User: The target is a BrnT family toxin from Pseudomonadota.

Target sequence: MKIEYDQNKREKTLLERGIDFARASEIFAGMHFTAEDCRQDYGEIRKITVGKLDARIVVMVWTPRGNGRRIISMRKANEREIKRFEKYLG

Starting nanobody: QVQLVESGGGLVQAEGSLRLSCLVSGDAIDFLSIGWYRQAPGKQREFVARINFEDYTNYADSVRGRFTISKDNSKKTLYLQMGSLQPEDTAVYYCRLNVNRDYWGQGTQVTVSS

Structure prediction before any mutation:
Amino acid sequence: MKIEYDQNKREKTLLERGIDFARASEIFAGMHFTAEDCRQDYGEIRKITVGKLDARIVVMVWTPRGNGRRIISMRKANEREIKRFEKYLG
Amino acid sequence: QVQLVESGGGLVQAEGSLRLSCLVSGDAIDFLSIGWYRQAPGKQREFVARINFEDYTNYADSVRGRFTISKDNSKKTLYLQMGSLQPEDTAVYYCRLNVNRDYWGQGTQVTVSS
């Protein structure tokens, strides 16, 4: 599976949040849940994935690109989301 | 297994209001992209409204300002408050839950008379 992203946005997210888009394949390889995002872009379906990176629950927005996936954003789950999702993710 | 059961449909006069409910059985509501679609006779199923676990909402342009989507996680229920109803809103309304795949309810008929 090919992971794509905007390099500048990857670097900003890594600096500001300590989360690296380049590690998205680790999230997809573990226990995770994916749904359509509420916002639809022209000609593209956005997906939202809840999974884990380094034992932290993360929320990742991405879009399909052929046989690959383009990462749009990634953030840590907040306190309410952790309580809600931890029973499903281990 | 996830099951979705819609209720609250019926016959209503134009400019009237109606509230639809969708009860979600199973443990999927916490992962939610959940929403409403509708299908009028002879037309394709179309998007109406969606809400996700972040409480971000989205509406079709044709219903924006008239319909309000909401949810109650403790009751495992999705709502659609429909106001200012017009005959063009006549359709079967379906609840859709999208978590890894699509789950659909059986639908509830809304008929708006002029």

Reply: All structures and binding outcomes here are predictions from modeled target–binder complexes, not measurements.

User: Numbering each chain sequentially, what does p.Asp27Arg + p.Tyr56Ala do to the nanobody?

Reply: This variant scores far below the starting design, which remains the current lead. Originally, Asp27 in the binder's CDR1 loop rests against target Tyr88, and Tyr56 in CDR2 lies against target Cys38 and Arg39. The variant cannot be placed reliably, so its contacts are unknown. Either the charge reversal or the missing aromatic ring could be responsible.

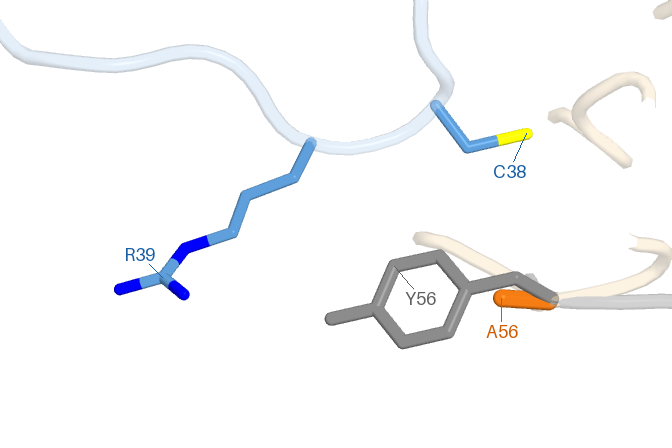
The p.Tyr56Ala change laid onto the earlier design's pose, with the old side chain gray, the new one orange, and target Cys38 and Arg39 blue. Throughout, dashed lines are the polar contacts of just the one model drawn; the discussion ignores those that don't recur across predictions.

User: What about p.Asn98Ser + p.Val99Ile?

Reply: Predicted affinity is lower than the current lead's. In CDR3, Asn98 touches target Ala35 and hydrogen-bonds to the backbone of target Glu36, while binder Val99 meets target Phe33. No dependable pose emerges for the variant. Serine may be too short for that bond, or isoleucine too bulky, but the pair does not separate these effects.

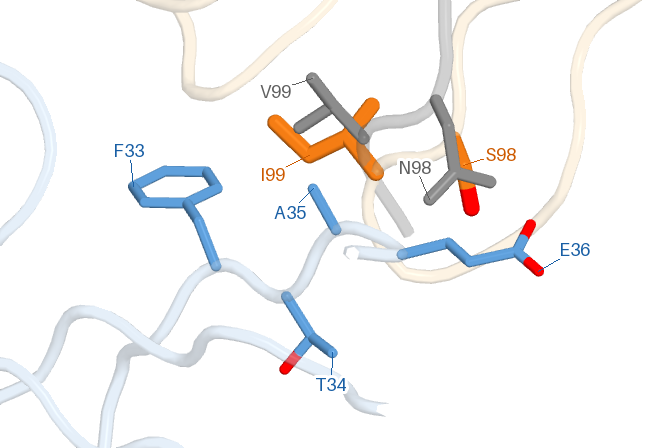
The p.Asn98Ser + p.Val99Ile changes beside target Phe33, Thr34, Ala35 and Glu36.

User: How does p.Ser33Tyr fare?

Reply: It is strongly disfavored by the calculation. The binder's Ser33, in CDR1, hydrogen-bonds to the backbone of target Glu36. With tyrosine the binding geometry is uncertain, possibly because the large, rigid ring does not fit there.

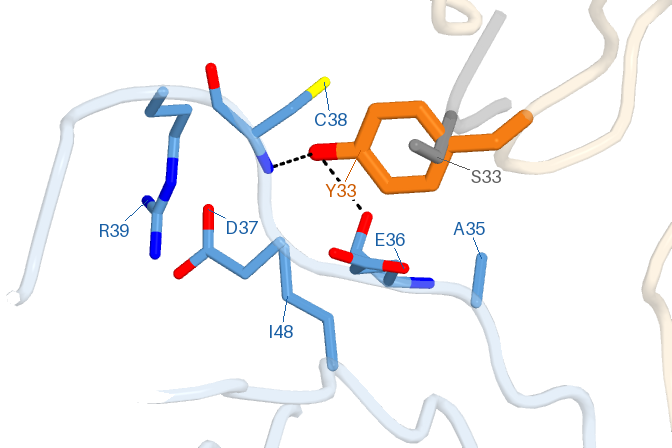
The p.Ser33Tyr change with target Ala35 through Arg39 and Ile48.

User: And p.Asn58Asp?

Reply: This is a predicted gain, and the variant becomes the current lead. Asn58 in CDR2 touches target Cys38 and hydrogen-bonds to its backbone. Aspartate keeps the touch but loses the bond, so the contacts do not explain the gain. Attraction between its negative charge and nearby target Arg39 is one possibility.

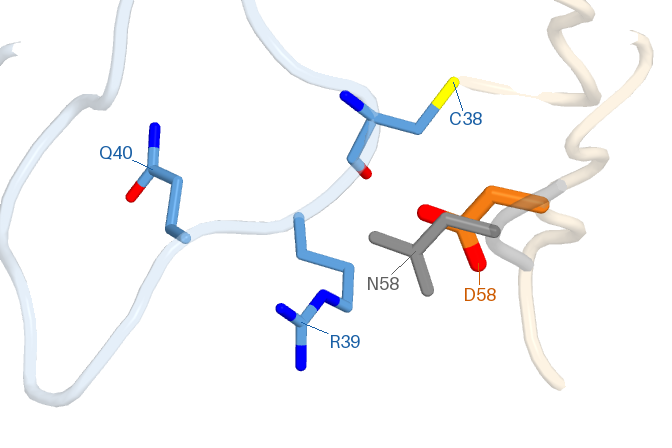
The p.Asn58Asp change near target Cys38, Arg39 and Gln40.

User: What happens with p.Ile29Lys + p.Asn98Glu?

Reply: The pair scores far below the current lead. Ile29 in CDR1 sits against an aromatic patch formed by target Phe33, Phe85 and Tyr88, and binder Asn98 bonds to the backbone of target Glu36. The variant has no trustworthy pose. Lysine would bring charge to a greasy surface, and glutamate would approach another acid, so either could hurt.

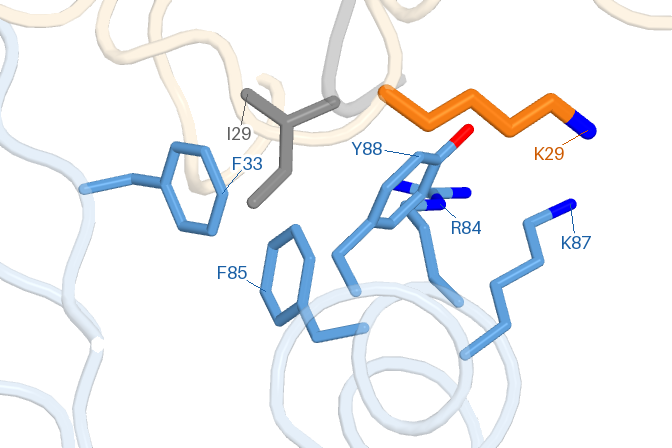
The p.Ile29Lys change laid onto the earlier design's pose, near target Phe33, Phe85 and Tyr88.

User: What does p.Asp30Leu do?

Reply: It gives a predicted loss. Asp30 in CDR1 lies against target Arg84, whereas leucine reaches target Phe33, Phe85 and Tyr88. That suits its chemistry, but binder Ile29 loses contact with both phenylalanines, suggesting that the two neighbors compete for one patch.

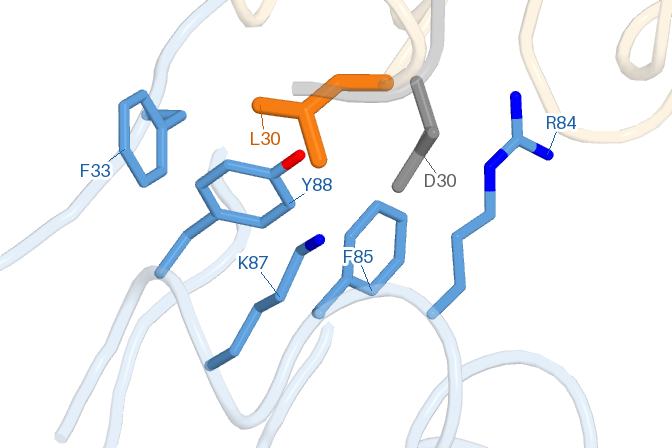
The p.Asp30Leu change with target Phe33, Arg84, Phe85 and Tyr88.

User: How about p.Ile29Phe + p.Asn98Tyr?

Reply: Predicted affinity is much lower. Rings replace both the binder's isoleucine on the aromatic patch and its asparagine at the backbone of target Glu36, and the modeling settles on no clear arrangement. Crowding at either site is plausible, as is loss of the hydrogen bond.

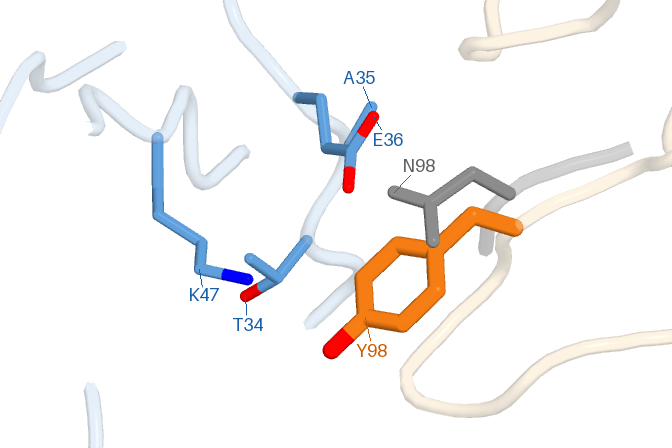
The p.Asn98Tyr change beside target Thr34, Ala35, Glu36 and Lys47.

User: And p.Asn98Arg alone?

Reply: The predicted loss is large. Arginine might seem a natural partner for target Glu36, but binder Asn98 bonds to that residue's backbone, which depends on reach and geometry. Without a reliable pose for the variant, it is only an inference that the compact amide fits where a long cation cannot.

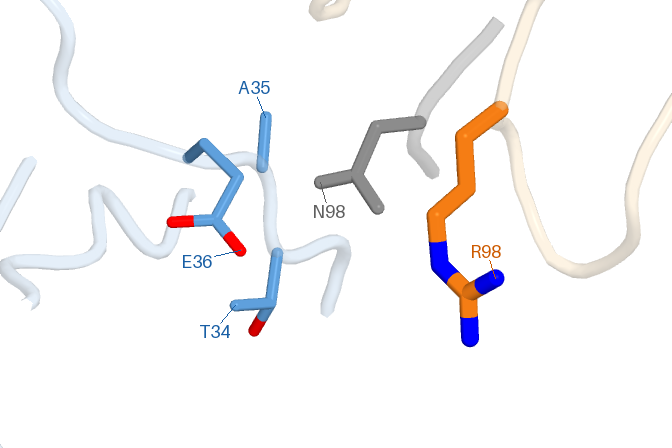
The p.Asn98Arg change with target Thr34, Ala35 and Glu36.

User: What comes of p.Ile29Leu?

Reply: It scores below the current lead. Binder Ile29 touches target Phe33, Phe85 and Tyr88, but leucine holds no consistent contact, and binder Phe31 takes over the patch. The two side chains are the same size, so their different branching probably alters how the loop sits.

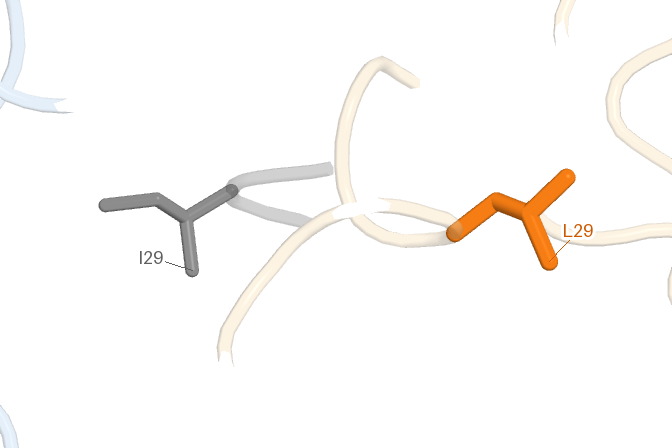
The p.Ile29Leu change with the old binder laid onto the new pose and no target residue close enough to draw.

User: How does p.Ser33Leu compare?

Reply: The calculation favors it, so it joins Asp58 in the current lead. In the preceding lead, binder Ser33 only grazes target Ala35 and Glu36, while leucine settles against target Glu36 and Cys38. It seems to fill space that serine leaves open, without tyrosine's bulk. The gain comes even though binder Phe53 loses contact with target Val50, and binder Asp102 now sits near the similarly charged target Glu36.

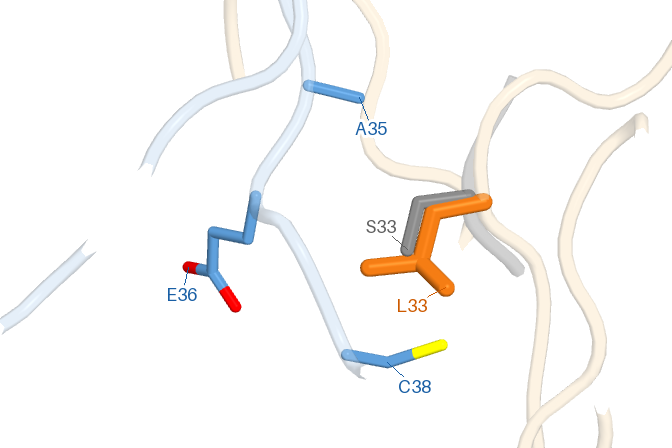
The p.Ser33Leu change beside target Ala35, Glu36 and Cys38.

User: What about p.Ile29Gly + p.Asp30Leu?

Reply: Predicted affinity is higher, and both changes enter the current lead. Binder Gly29 merely brushes target Tyr88, while position 30 trades target Arg84 for the aromatic patch that Ile29 occupied. A hydrogen bond between the backbone of binder Ala28 and target Tyr88 disappears. Since Leu30 is disfavored beside Ile29, glycine may supply the room or flexibility it needs. However, that earlier variant also lacks Leu33, so the comparison is imperfect.

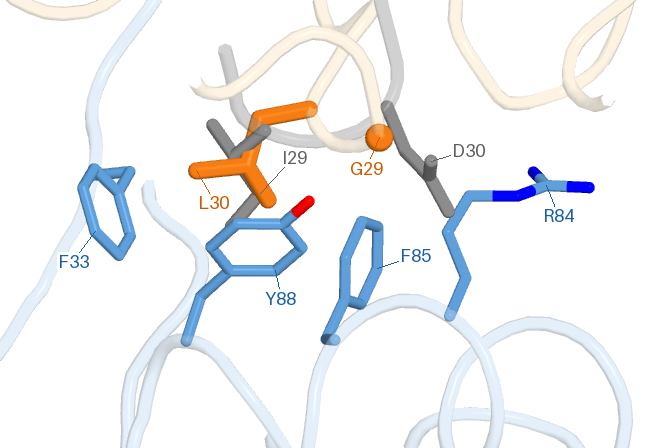
The p.Ile29Gly + p.Asp30Leu changes with target Phe33, Arg84, Phe85 and Tyr88.

User: What is the result of p.Gly29Ala + p.Leu33Ser?

Reply: It scores far below the current lead. Binder Ala29 makes fuller contact with target Tyr88 than glycine does. Binder Ser33 regains its bond to the backbone of target Glu36 but gives up leucine's packing against that residue and target Cys38. Binder Phe53 also recovers target Val50, and binder Asp102 is no longer close to target Glu36. Losing leucine may outweigh these apparent benefits, though alanine could also constrain the loop.

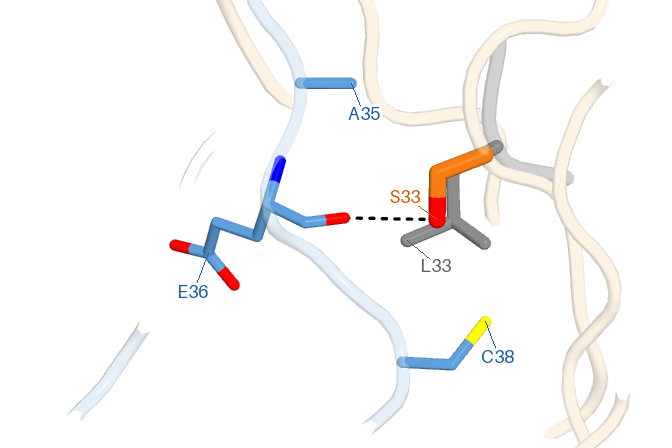
The p.Leu33Ser change near target Ala35, Glu36 and Cys38.

User: And p.Asp27Asn + p.Arg50Phe?

Reply: Together they bring a large predicted loss. Binder position 27 skims target Tyr88 either way. In CDR2, Arg50 touches target Cys38, and phenylalanine reaches both that residue and target Arg39. Binder Tyr56 gains a hydrogen bond to the backbone of target Arg39, but binder Leu33, Asn52 and Tyr56 all lose their packing against target Cys38. The ring may disrupt that cluster, although neither change is tested alone.

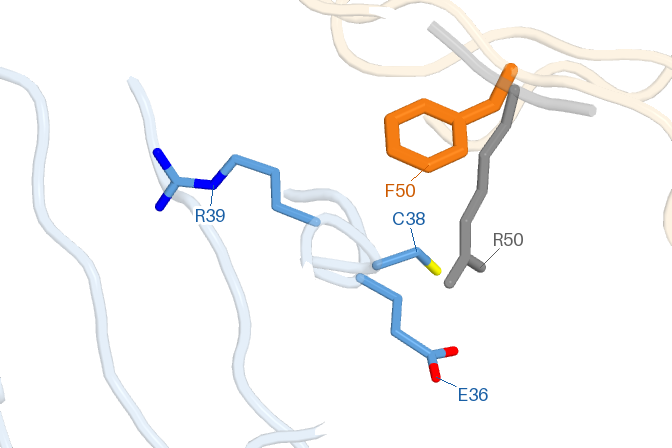
The p.Arg50Phe change with target Glu36, Cys38 and Arg39.

User: How does p.Gly29Gln + p.Leu30Asp fare?

Reply: It is disfavored relative to the current lead. Binder Gln29 reaches target Phe33, where glycine only brushed target Tyr88. Binder Asp30 meets target Arg84 and Phe85 instead of covering all three aromatic rings. Two polar side chains are probably a poor substitute for leucine on this surface.

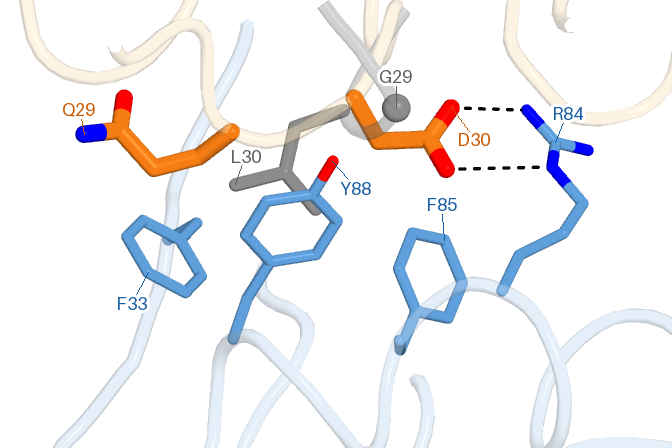
The p.Gly29Gln + p.Leu30Asp changes beside target Phe33, Arg84, Phe85 and Tyr88.

User: What does p.Asp27Glu do?

Reply: Predicted affinity is essentially unchanged, and the current lead keeps Asp27. Both acids make only glancing contact with target Tyr88, so the extra length appears to matter little.

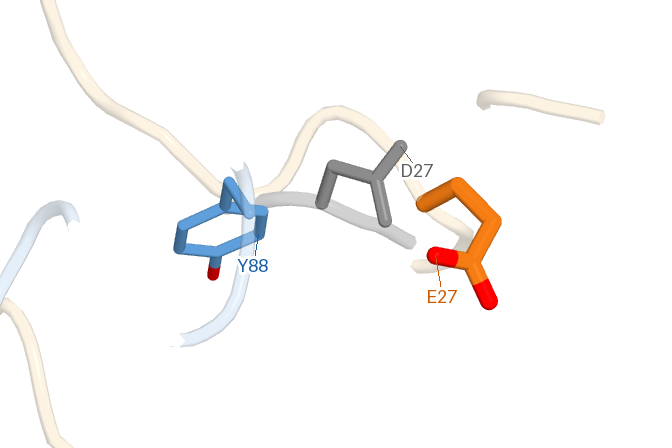
The p.Asp27Glu change near target Tyr88.

User: What about p.Leu32Ile?

Reply: The calculation strongly disfavors it. Leu32 in CDR1 spans target Phe33, Thr34, Ala35 and Phe85, while isoleucine retains only Ala35. Branching closer to the backbone apparently stops it from bridging the target's strand and helix.

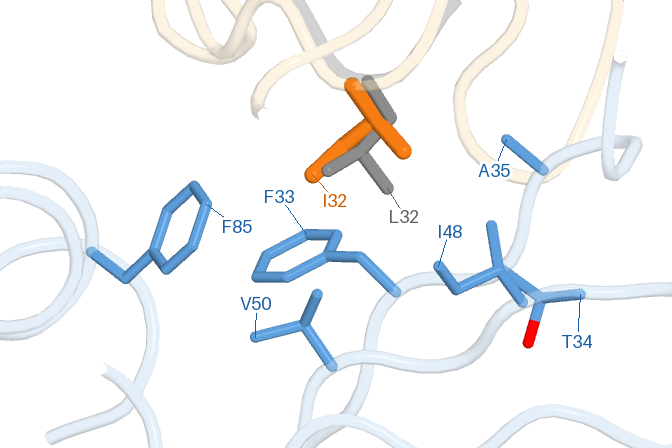
The p.Leu32Ile change with target Phe33, Thr34, Ala35, Ile48, Val50 and Phe85.

User: And p.Asn98Gly?

Reply: This variant scores far below the current lead. Binder Asn98 lies against target Ala35 and Glu36 and bonds to the latter's backbone, whereas glycine hardly reaches target Thr34 and Ala35. Although binder Leu32 picks up target Val50, binder Asn52 loses target Cys38, binder Phe53 loses target Val59, and binder Arg96 loses its salt bridge to target Glu36. Asparagine therefore seems to help align the wider interface.

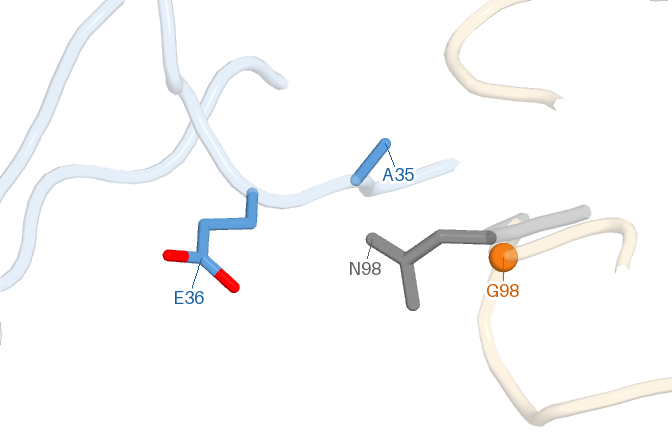
The p.Asn98Gly change beside target Ala35 and Glu36.

User: Which design is best overall, and what does this target want from a binder?

Reply: The best carries p.Ile29Gly + p.Asp30Leu + p.Ser33Leu + p.Asn58Asp. It scores far above the starting design, and its interface is modeled with confidence.

Final sequence: QVQLVESGGGLVQAEGSLRLSCLVSGDAGLFLLIGWYRQAPGKQREFVARINFEDYTDYADSVRGRFTISKDNSKKTLYLQMGSLQPEDTAVYYCRLNVNRDYWGQGTQVTVSS

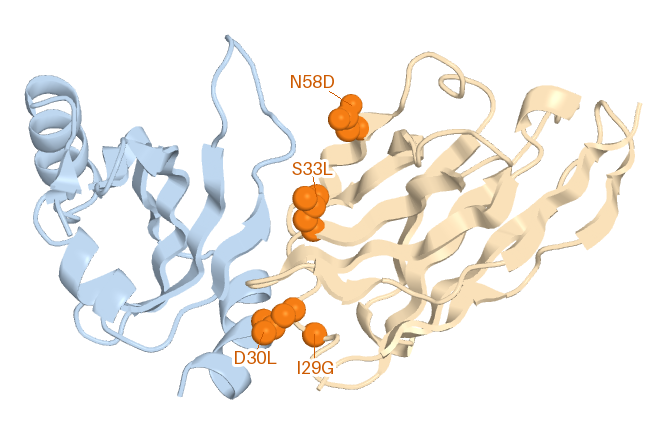
The whole final complex, with the target pale blue, the binder pale orange, and side chains that differ from the start as orange spheres.

The predictions favor carefully shaped hydrophobic side chains in the binder's CDR1. Leu30, paired with Gly29, covers target Phe33, Phe85 and Tyr88. Binder Leu32 bridges the target's strand and helix, and binder Leu33 fits against target Glu36 and Cys38.

In CDR3, they favor the small amide of Asn98 at the backbone of target Glu36. In CDR2, they favor an acid at 58, with Arg50, Asn52 and Tyr56 retained around target Cys38. Other modeled contacts come from positions never varied: binder Phe53 against target Ile48, Val59, Glu81 and Phe85, salt bridges from binder Glu54 to target Arg39 and Arg75 and from binder Arg96 to target Glu36, and hydrogen bonds from binder Asn100 to the backbone of target Thr34.

On the binder, the predictions argue against replacing Asn98, placing tyrosine at 33, or having bulky hydrophobic residues at both 29 and 30. Even exchanging leucine and isoleucine is disfavored at 29 and 32, which suggests that shape matters here as well as hydrophobicity.